The target is a deazaflavin-dependent oxidoreductase (nitroreductase family) from Crossiella.

Target sequence, whose residues carry no prefix: MTYLSSANAAERTLTLAAGPERPKLTYHTDGDRLVVFAAVGGAPQHPNWFHEVLTHPEVTVELDGETFPAVAAVTTGPERYRIWSTAVRRTPALAEYQVRAGARTIPVITLRRREV

Starting antibody Fv, with heavy (H:) and light (L:) chains each numbered sequentially: VH: DVQLQESGPSLVKPSQTLSLTCSVTGDSIDNELWSWIRKFPGNRLEYMGFVDEDDYRKYNPSLKSRISITRDTSKNQYYLDLNSVTTEDTATYYCANFNLEYWGQGTLVTVSA VL: DIVLTQSPATLSVTPGNSVSLSCRASQSVKWSLHWYQQKSHESPRLLIKYADERASGIPSRFSGSGSGTDFTLSINSVETEDFGMYFCQQRSKGPYTFGGGTKLEIK

The predicted pose of the binder on its target:
Amino acid sequence: MTYLSSANAAERTLTLAAGPERPKLTYHTDGDRLVVFAAVGGAPQHPNWFHEVLTHPEVTVELDGETFPAVAAVTTGPERYRIWSTAVRRTPALAEYQVRAGARTIPVITLRRREV
Amino acid sequence: DVQLQESGPSLVKPSQTLSLTCSVTGDSIDNELWSWIRKFPGNRLEYMGFVDEDDYRKYNPSLKSRISITRDTSKNQYYLDLNSVTTEDTATYYCANFNLEYWGQGTLVTVSA
Amino acid sequence: DIVLTQSPATLSVTPGNSVSLSCRASQSVKWSLHWYQQKSHESPRLLIKYADERASGIPSRFSGSGSGTDFTLSINSVETEDFGMYFCQQRSKGPYTFGGGTKLEIK
Repeated sequence: MTYLSSANAAERTLTLAAGPERPKLTYHTDGDRLVVFAAVGGAPQHPNWFHEVLTHPEVTVELDGETFPAVAAVTTGPERYRIWSTAVRRTPALAEYQVRAGARTIPVITLRRREV
Repeated sequence: DVQLQESGPSLVKPSQTLSLTCSVTGDSIDNELWSWIRKFPGNRLEYMGFVDEDDYRKYNPSLKSRISITRDTSKNQYYLDLNSVTTEDTATYYCANFNLEYWGQGTLVTVSA
Repeated sequence: DIVLTQSPATLSVTPGNSVSLSCRASQSVKWSLHWYQQKSHESPRLLIKYADERASGIPSRFSGSGSGTDFTLSINSVETEDFGMYFCQQRSKGPYTFGGGTKLEIK
């Protein structure tokens, strides 16, 4: 199952509802999962929504007029590296954001749709 | 490829502070979030808390006033301090990443007079 | 705190047979239920994440199912290396809690 947006690549966004947080995020895909980045333009601190996802991984995604439940997972190791590398090729600004973020490693979060 | 190793005392007296170190090799601790878990006699596991590279921390409320998890990027280590221990803190202590995919070998800490 | 109750406490099985281990939560944890194996003298090993997703390197004889409050770990055709302790853990709401474990032993 692969999620595709009707928007062109420059405007692929979703709204993530994570507790009180409702960021609008650029997304990528990895198989049947959506991928978002806690980049915040390279800010040196993690955004509040990332911390919310760590403690409450069941989230809601709004994408292309549809709302569905999902599970947010922090990727690590080879999985993170693979997804990050693929994303940087499509969206080179991510590498620039990582430089700006300094010691903060930009989290790579997968969103796996769950059926109600 | 990522490896974790706990170190610290195996015997601690009641009322003292239990201090453990987790040494991480194969990757920078800035790349993940890191946890401490303990296993009591009788096979009861307890998640103690985690820390990220922003020093955001979340602790099990049962330990809130006694626990501190800190890290040192220059040594690629993170630490557990548990204050005012009692014999009920006797357990095997594990370090692990946030997703609990990589675990250290565990270190038994006995709290005894 | 969300209490996870695992049953049975001990399960005796002859290698080659299949088993199911139960984990029941005191309130819904939705899909954020994980399973771990711990063999004697080893650290815990992640088996199943998010109720039904096998962790990397886990043999296909292990599978998970369930959502909400009732969860099952299934082991098809138990092998001799599978004996040991099995724990469930919820990560839906802090503090993240573990079940009391099921001991899988040779019959």

Every structure and outcome here is a computed prediction, not a measurement.

Problem: Suppose we introduce L:Ser92Gln in CDR-L3. What happens to binding?

Solution: Predicted binding decreases sharply. L:Ser92 hydrogen-bonds to the target's Glu58, whereas the glutamine variant cannot be placed reliably on the target. The longer side chain may fail to reproduce that bond, but there are no new contacts to test the idea. The starting design remains the parent, the best design so far, on which the next round builds.

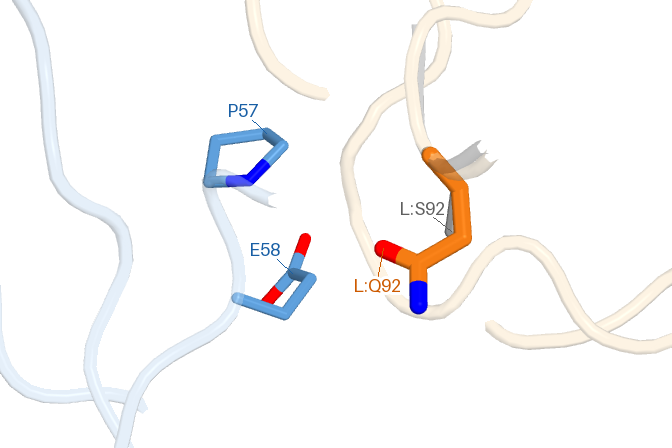
L:Ser92Gln beside Pro57 and Glu58, with the old side chain gray, the new one orange and the target residues blue. Here and below, any dashes link polar atoms that lie close in one sampled model; the text counts only contacts that most of the models share.

Problem: Does L:Trp31Arg/L:Ser92Arg disrupt the binder's association with the target?

Solution: Yes, modelled association is severely disrupted. In the parent, L:Trp31 of CDR-L1 rests against Pro69, Val71 and Arg114, and L:Ser92 bonds to Glu58. The variant yields no trustworthy arrangement. Trading a broad ring for a positive charge near Arg114 could be unfavorable, but neither replacement can be blamed alone. Both are dropped.

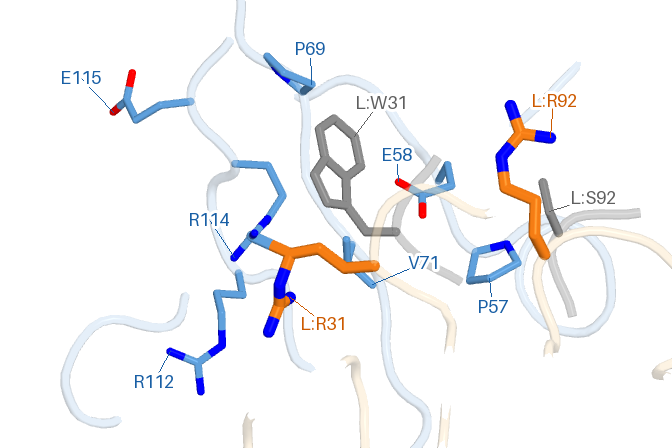
L:Trp31Arg/L:Ser92Arg with target residues including Glu58, Pro69, Val71 and Arg114.

Problem: Does H:Tyr56Asp leave the target bound more firmly than the parent does?

Solution: No, less firmly, by prediction. In CDR-H2, H:Tyr56 lies against His51. Aspartate keeps that contact and adds a hydrogen bond, but H:Glu53 loses its bond to the Thr105 backbone, and the L:Ser32 backbone loses its bond to Glu58. The local gain apparently fails to repay the missing ring and these other losses, so tyrosine stays.

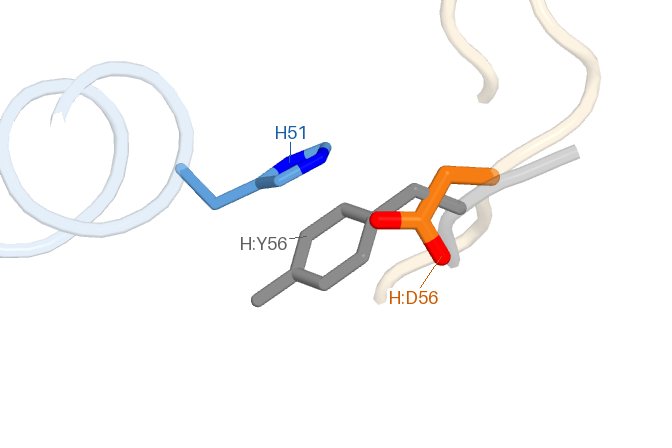
H:Tyr56Asp next to the target's His51.

Problem: Good or bad for binding: H:Tyr56Leu/L:Arg91Tyr?

Solution: Very bad, as computed. Leucine still contacts His51, and position L:91 in CDR-L3 only grazes the target with either side chain. Elsewhere, L:Trp31 gains contact with Glu58, but hydrogen bonds disappear between the L:Ser32 backbone and Glu58, and between L:Tyr50 and the Ala72 backbone. The light chain may sit less well, through either replacement or both. The parent stands.

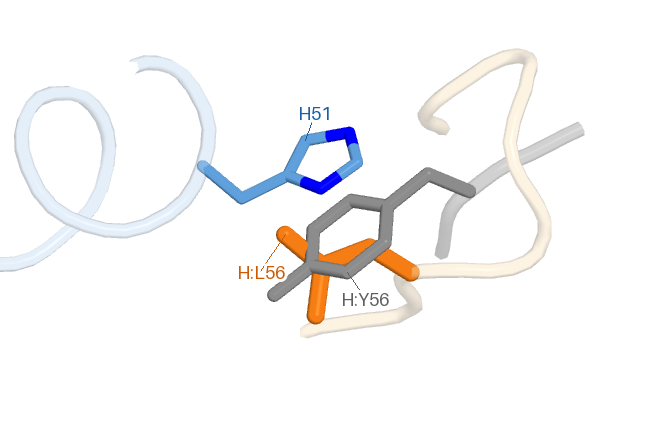
H:Tyr56Leu next to the target's His51.

Problem: Relative to the parent, would L:Ser32Gly/L:Tyr50Val be expected to raise or lower binding?

Solution: Lower it, most likely. Glycine in CDR-L1 keeps the backbone bond to Glu58 but lacks the hydroxyl that serine also offers this carboxylate. Valine in CDR-L2 keeps the Val71 contact and the backbone bond to Arg114, while losing Ala73 and the bond to the Ala72 backbone. This round cannot separate the two effects, and neither replacement is kept.

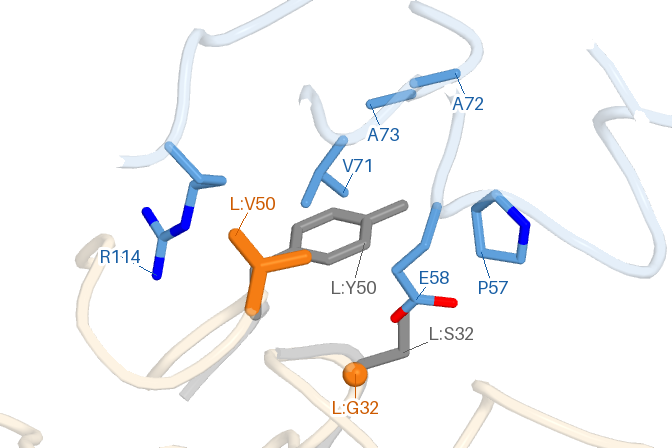
L:Ser32Gly/L:Tyr50Val with the target's Glu58, Val71, Ala72, Ala73 and Arg114.

Problem: Now we introduce H:Glu53Asp in CDR-H2. What happens to binding?

Solution: Predicted binding increases. Aspartate preserves the hydrogen bonds to His46 and the Thr105 backbone, but leans on Arg104 where glutamate leans on His46. H:Leu33 also gains contact with the target's Phe50. The same charge on a shorter side chain plausibly lets the loop settle more comfortably. This variant becomes the parent.

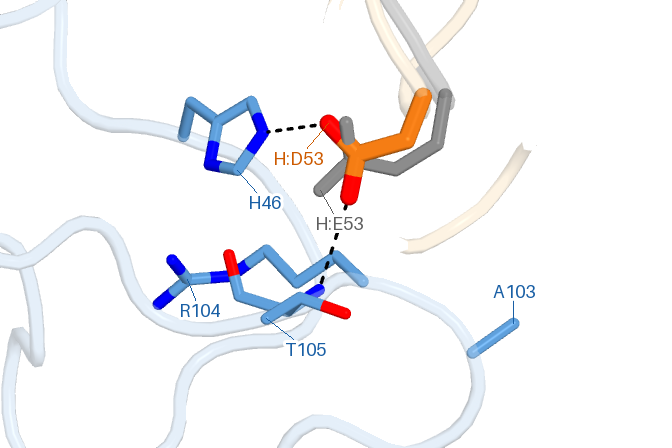
H:Glu53Asp among the target's His46, Ala103, Arg104 and Thr105.

Problem: Does H:Tyr102Asn disrupt association with the target?

Solution: No, modelled association is essentially unaffected. This CDR-H3 tyrosine only brushes Thr76 and Gly77, and asparagine makes no lasting contact. The neighboring H:Glu101 loses its hydrogen bond to Thr76, which suggests that this edge of the interface contributes little. The parent is retained.

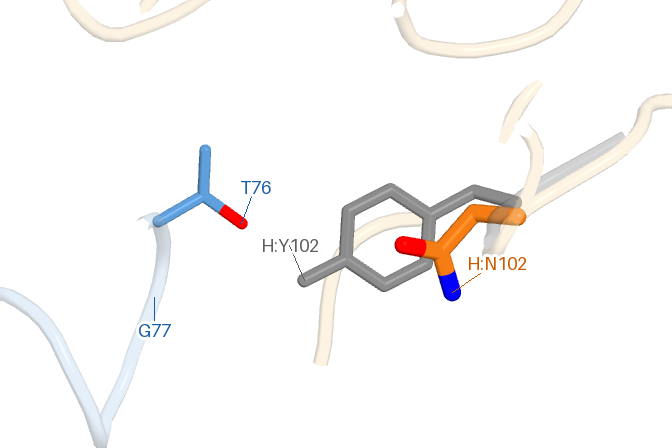
H:Tyr102Asn near the target's Thr76 and Gly77.

Problem: Would you expect L:Ser92Arg/L:Tyr96Phe to hold the target more firmly than the parent does?

Solution: Yes, the prediction is a firmer hold. In this parent, L:Ser92 only skims the stretch from Thr55 to Glu58, as does arginine. Also in CDR-L3, removing the L:Tyr96 hydroxyl exchanges a bond to the Leu54 backbone for packing against Thr55. L:Ser32 gains packing with Glu58, while H:Lys58 leaves Thr55 and L:Trp31 leaves Pro69.

A nonpolar ring may suit the methyl-bearing Thr55, though neither replacement is tested alone. Both enter the parent, so arginine at L:92, part of the second round's losing pair, is acceptable in this setting.

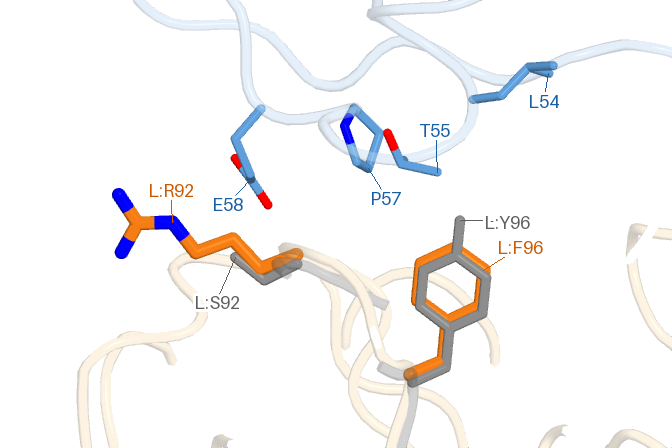
L:Ser92Arg/L:Tyr96Phe with the target's Leu54, Thr55, Pro57 and Glu58.

Problem: Good or bad for binding: H:Asp53Ala/L:Tyr50Met?

Solution: Neither, as computed. Alanine gives up the bonds to His46 and Thr105, and H:Leu33 loses the target's Phe50. Methionine retains Val71 but not Ala72 or Ala73. These losses do not explain the level result. Unless methionine compensates, the earlier gain at H:53 may owe more to removing glutamate than to the bonds aspartate makes. The parent stands.

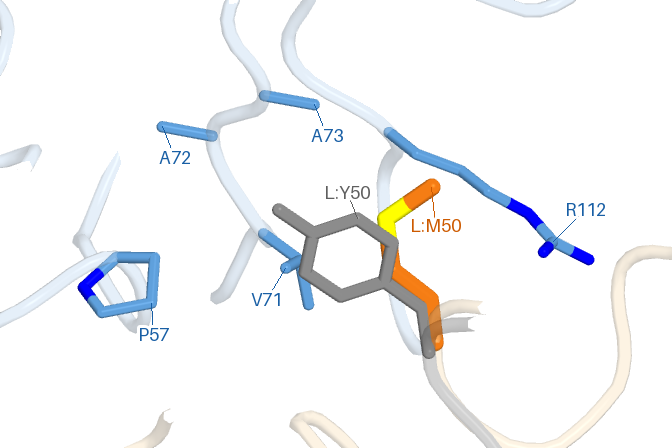
L:Tyr50Met with target residues including Val71, Ala72 and Ala73.

Problem: Would H:Asn31Thr/H:Phe98Tyr be expected to raise or lower binding relative to the parent?

Solution: Neither; binding would likely be unchanged. In CDR-H1, threonine bonds to the backbone of Thr105 instead of its side chain, and touches Pro107. In CDR-H3, tyrosine keeps the Leu54 contact, bonds to that residue's backbone and reaches Val74. H:Ile29 picks up Arg80 and Tyr81, while H:Asp30 loses its Thr105 bond and takes over Thr76 from H:Glu32. The rearrangement brings no evident benefit and is not adopted.

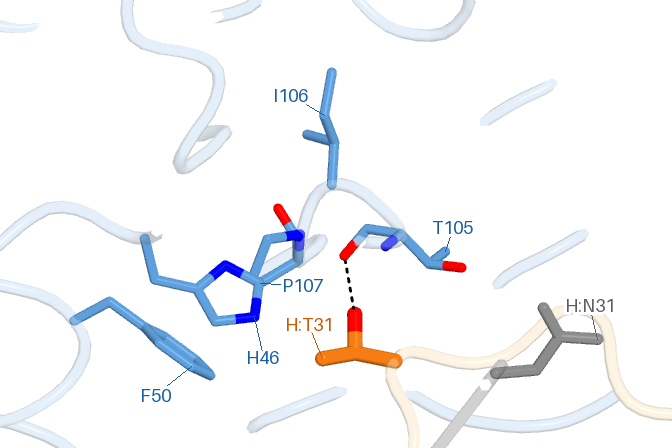
H:Asn31Thr with target residues including Thr105, Ile106 and Pro107.

Problem: Say we introduce H:Asp52Ala/L:Gly94Phe. What happens to binding?

Solution: Predicted binding increases. Alanine in CDR-H2 drops the hydrogen bond to His51, but nearby H:Asp54 takes it up. In CDR-L3, phenylalanine packs against Thr55, which glycine scarcely reaches. H:Tyr56 gains Leu54 and H:Lys58 regains Thr55, although H:Leu33 loses the target's Phe50. Better coverage of this helix could help, as could thinning a cluster of aspartates. The replacements pass into the parent as a pair, with the credit unassigned.

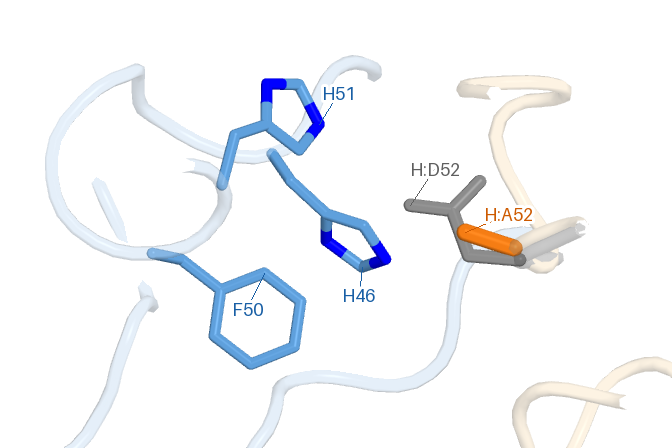
H:Asp52Ala near the target's His46, Phe50 and His51.

Problem: Does L:Tyr50Phe disrupt the binder's association with the target?

Solution: No, predicted association is about the same. Without the hydroxyl, the bond to the Ala72 backbone goes, but the ring still covers Val71 and Ala73 and now meets Pro57. That bond seems dispensable on this largely nonpolar patch. The parent keeps tyrosine.

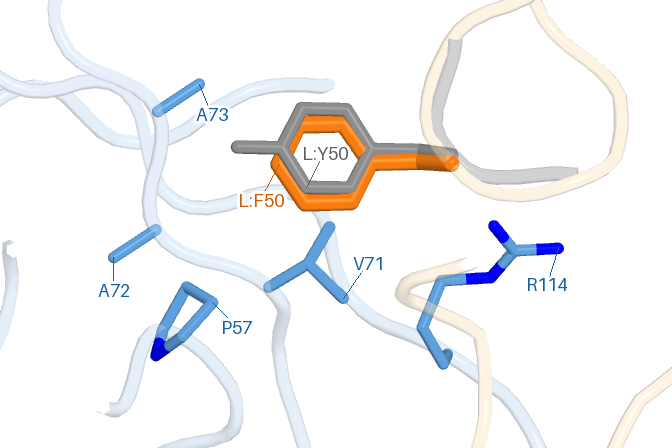
L:Tyr50Phe with the target's Pro57, Val71, Ala72 and Ala73.

Problem: What do you think: does L:Trp31Tyr leave the target bound more firmly than the parent does?

Solution: No, about as firmly, in the model. Tyrosine preserves the backbone bond to Glu58 and the packing against Arg114. It loses Val71 and swaps packing against Glu115 for a bond to that residue's backbone. A smaller aromatic ring appears adequate, but tryptophan stays.

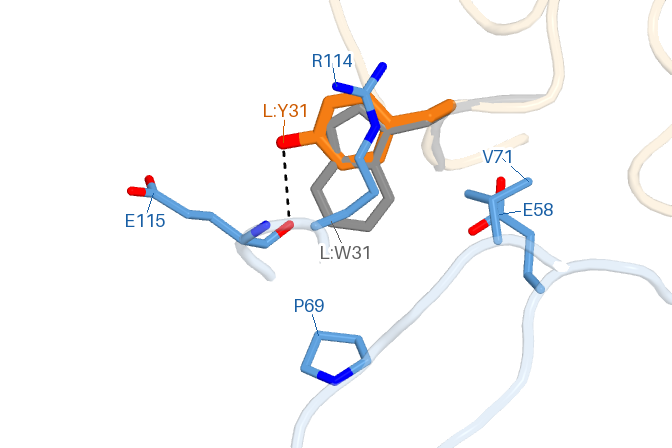
L:Trp31Tyr with the target's Glu58, Val71, Arg114 and Glu115.

Problem: Good or bad for binding: H:Asp30Glu/L:Arg92Phe?

Solution: Neither good nor bad, by prediction. Position H:30 in CDR-H1 bonds to Thr105 through its backbone, which either acid supplies. Phenylalanine at L:92 keeps the Glu58 contact and adds packing and a backbone bond to His56, while L:Tyr50 gains Pro57. A positive charge beside Glu58 therefore seems unnecessary. The parent is unchanged.

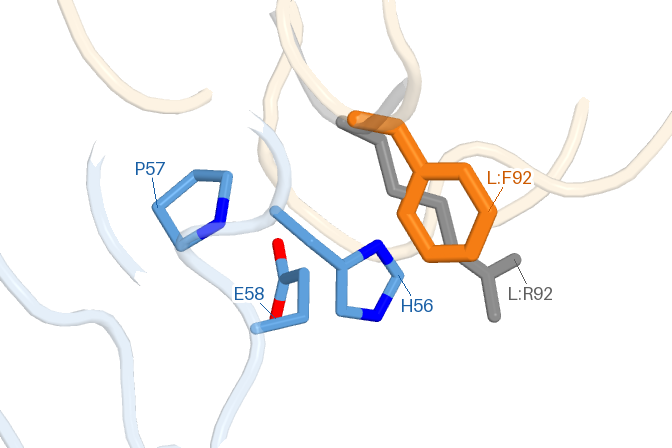
L:Arg92Phe beside the target's His56, Pro57 and Glu58.

Problem: Relative to the parent, would L:Tyr50Ser be expected to raise or lower binding?

Solution: Neither, most likely. Serine surrenders the contacts with Val71, Ala72 and Ala73, and its backbone bonds to Arg114. Even the ring appears optional, although the parent retains it. This points toward L:Ser32Gly as the costly replacement in the fifth round, with the caution that both the parent and the residue at L:50 differ there.

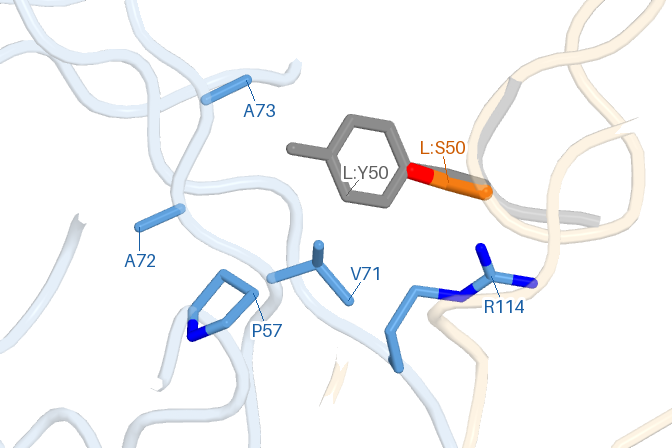
L:Tyr50Ser with the target's Val71, Ala72, Ala73 and Arg114.

Problem: Suppose we introduce L:Glu53Ala/L:Lys93Glu. What happens to binding?

Solution: Predicted binding stays put. Alanine in CDR-L2 removes a salt bridge to Arg112, perhaps affordable because L:Asp52 also pairs with that arginine. Position L:93 in CDR-L3 only brushes Thr55 and His56 with either charge, and L:Tyr50 gains Pro57. Neither replacement is carried forward.

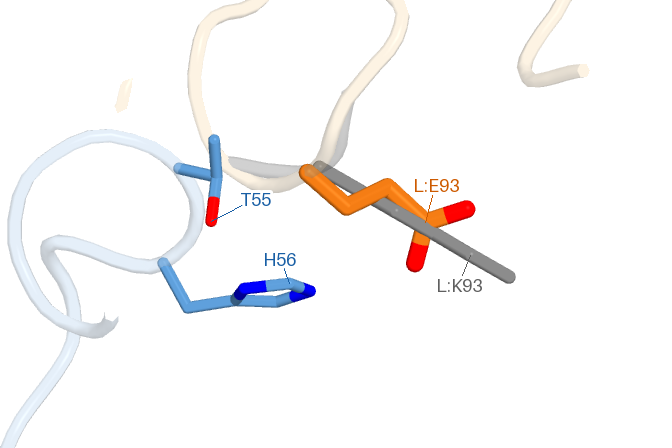
L:Lys93Glu near the target's Thr55 and His56.

The best design overall carries H:Asp52Ala/H:Glu53Asp/L:Ser92Arg/L:Gly94Phe/L:Tyr96Phe. It is predicted to bind far better than the starting antibody, with a confidently modelled interface.

Its sequence is: VH: DVQLQESGPSLVKPSQTLSLTCSVTGDSIDNELWSWIRKFPGNRLEYMGFVADDDYRKYNPSLKSRISITRDTSKNQYYLDLNSVTTEDTATYYCANFNLEYWGQGTLVTVSA VL: DIVLTQSPATLSVTPGNSVSLSCRASQSVKWSLHWYQQKSHESPRLLIKYADERASGIPSRFSGSGSGTDFTLSINSVETEDFGMYFCQQRRKFPFTFGGGTKLEIK

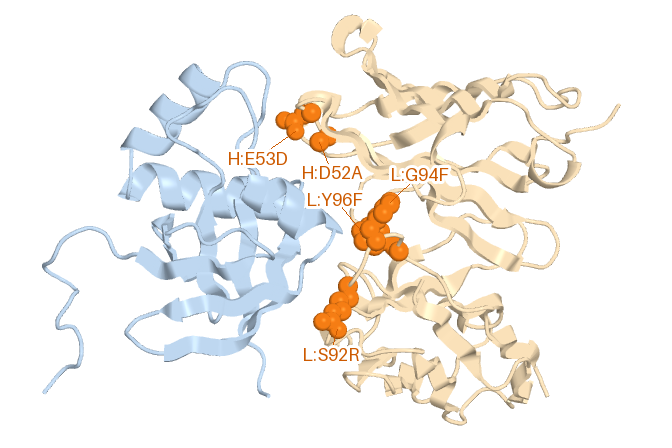
The final complex, with the target pale blue, the binder pale orange and the side chains that differ from the start as orange spheres.

What, then, does this target want from a binder? The predictions favor nonpolar and aromatic coverage of the helix bearing His51, Leu54 and Thr55. H:Leu33, H:Phe50, H:Tyr56 and H:Phe98 gather around Leu54, while L:Phe94 and L:Phe96, each introduced within a successful pair, cover Thr55.

Around that patch they favor well-placed polar groups. In CDR-H2, aspartate is preferred to glutamate at H:53, and alanine serves at H:52, with H:Asp54 bonding to His51. On the light chain, the favored design offers Glu58 a small hydroxyl at L:32, sets an aromatic L:31 against Arg114, and pairs L:Asp52 with Arg112 and Arg114, though that acid is never varied. Positions L:50 and H:102 appear permissive, and extra contacts alone do not ensure a predicted gain.

The predictions argue against aspartate at H:56 and, at least in the starting design, glutamine at L:92, even though other large residues fit there later. They also disfavor L:Trp31Arg/L:Ser92Arg, H:Tyr56Leu/L:Arg91Tyr and L:Ser32Gly/L:Tyr50Val as pairs. Every losing variant that can be modelled reliably gives up a hydrogen bond between L:Ser32 and Glu58, which suggests preserving that contact while building up the packing on the helix.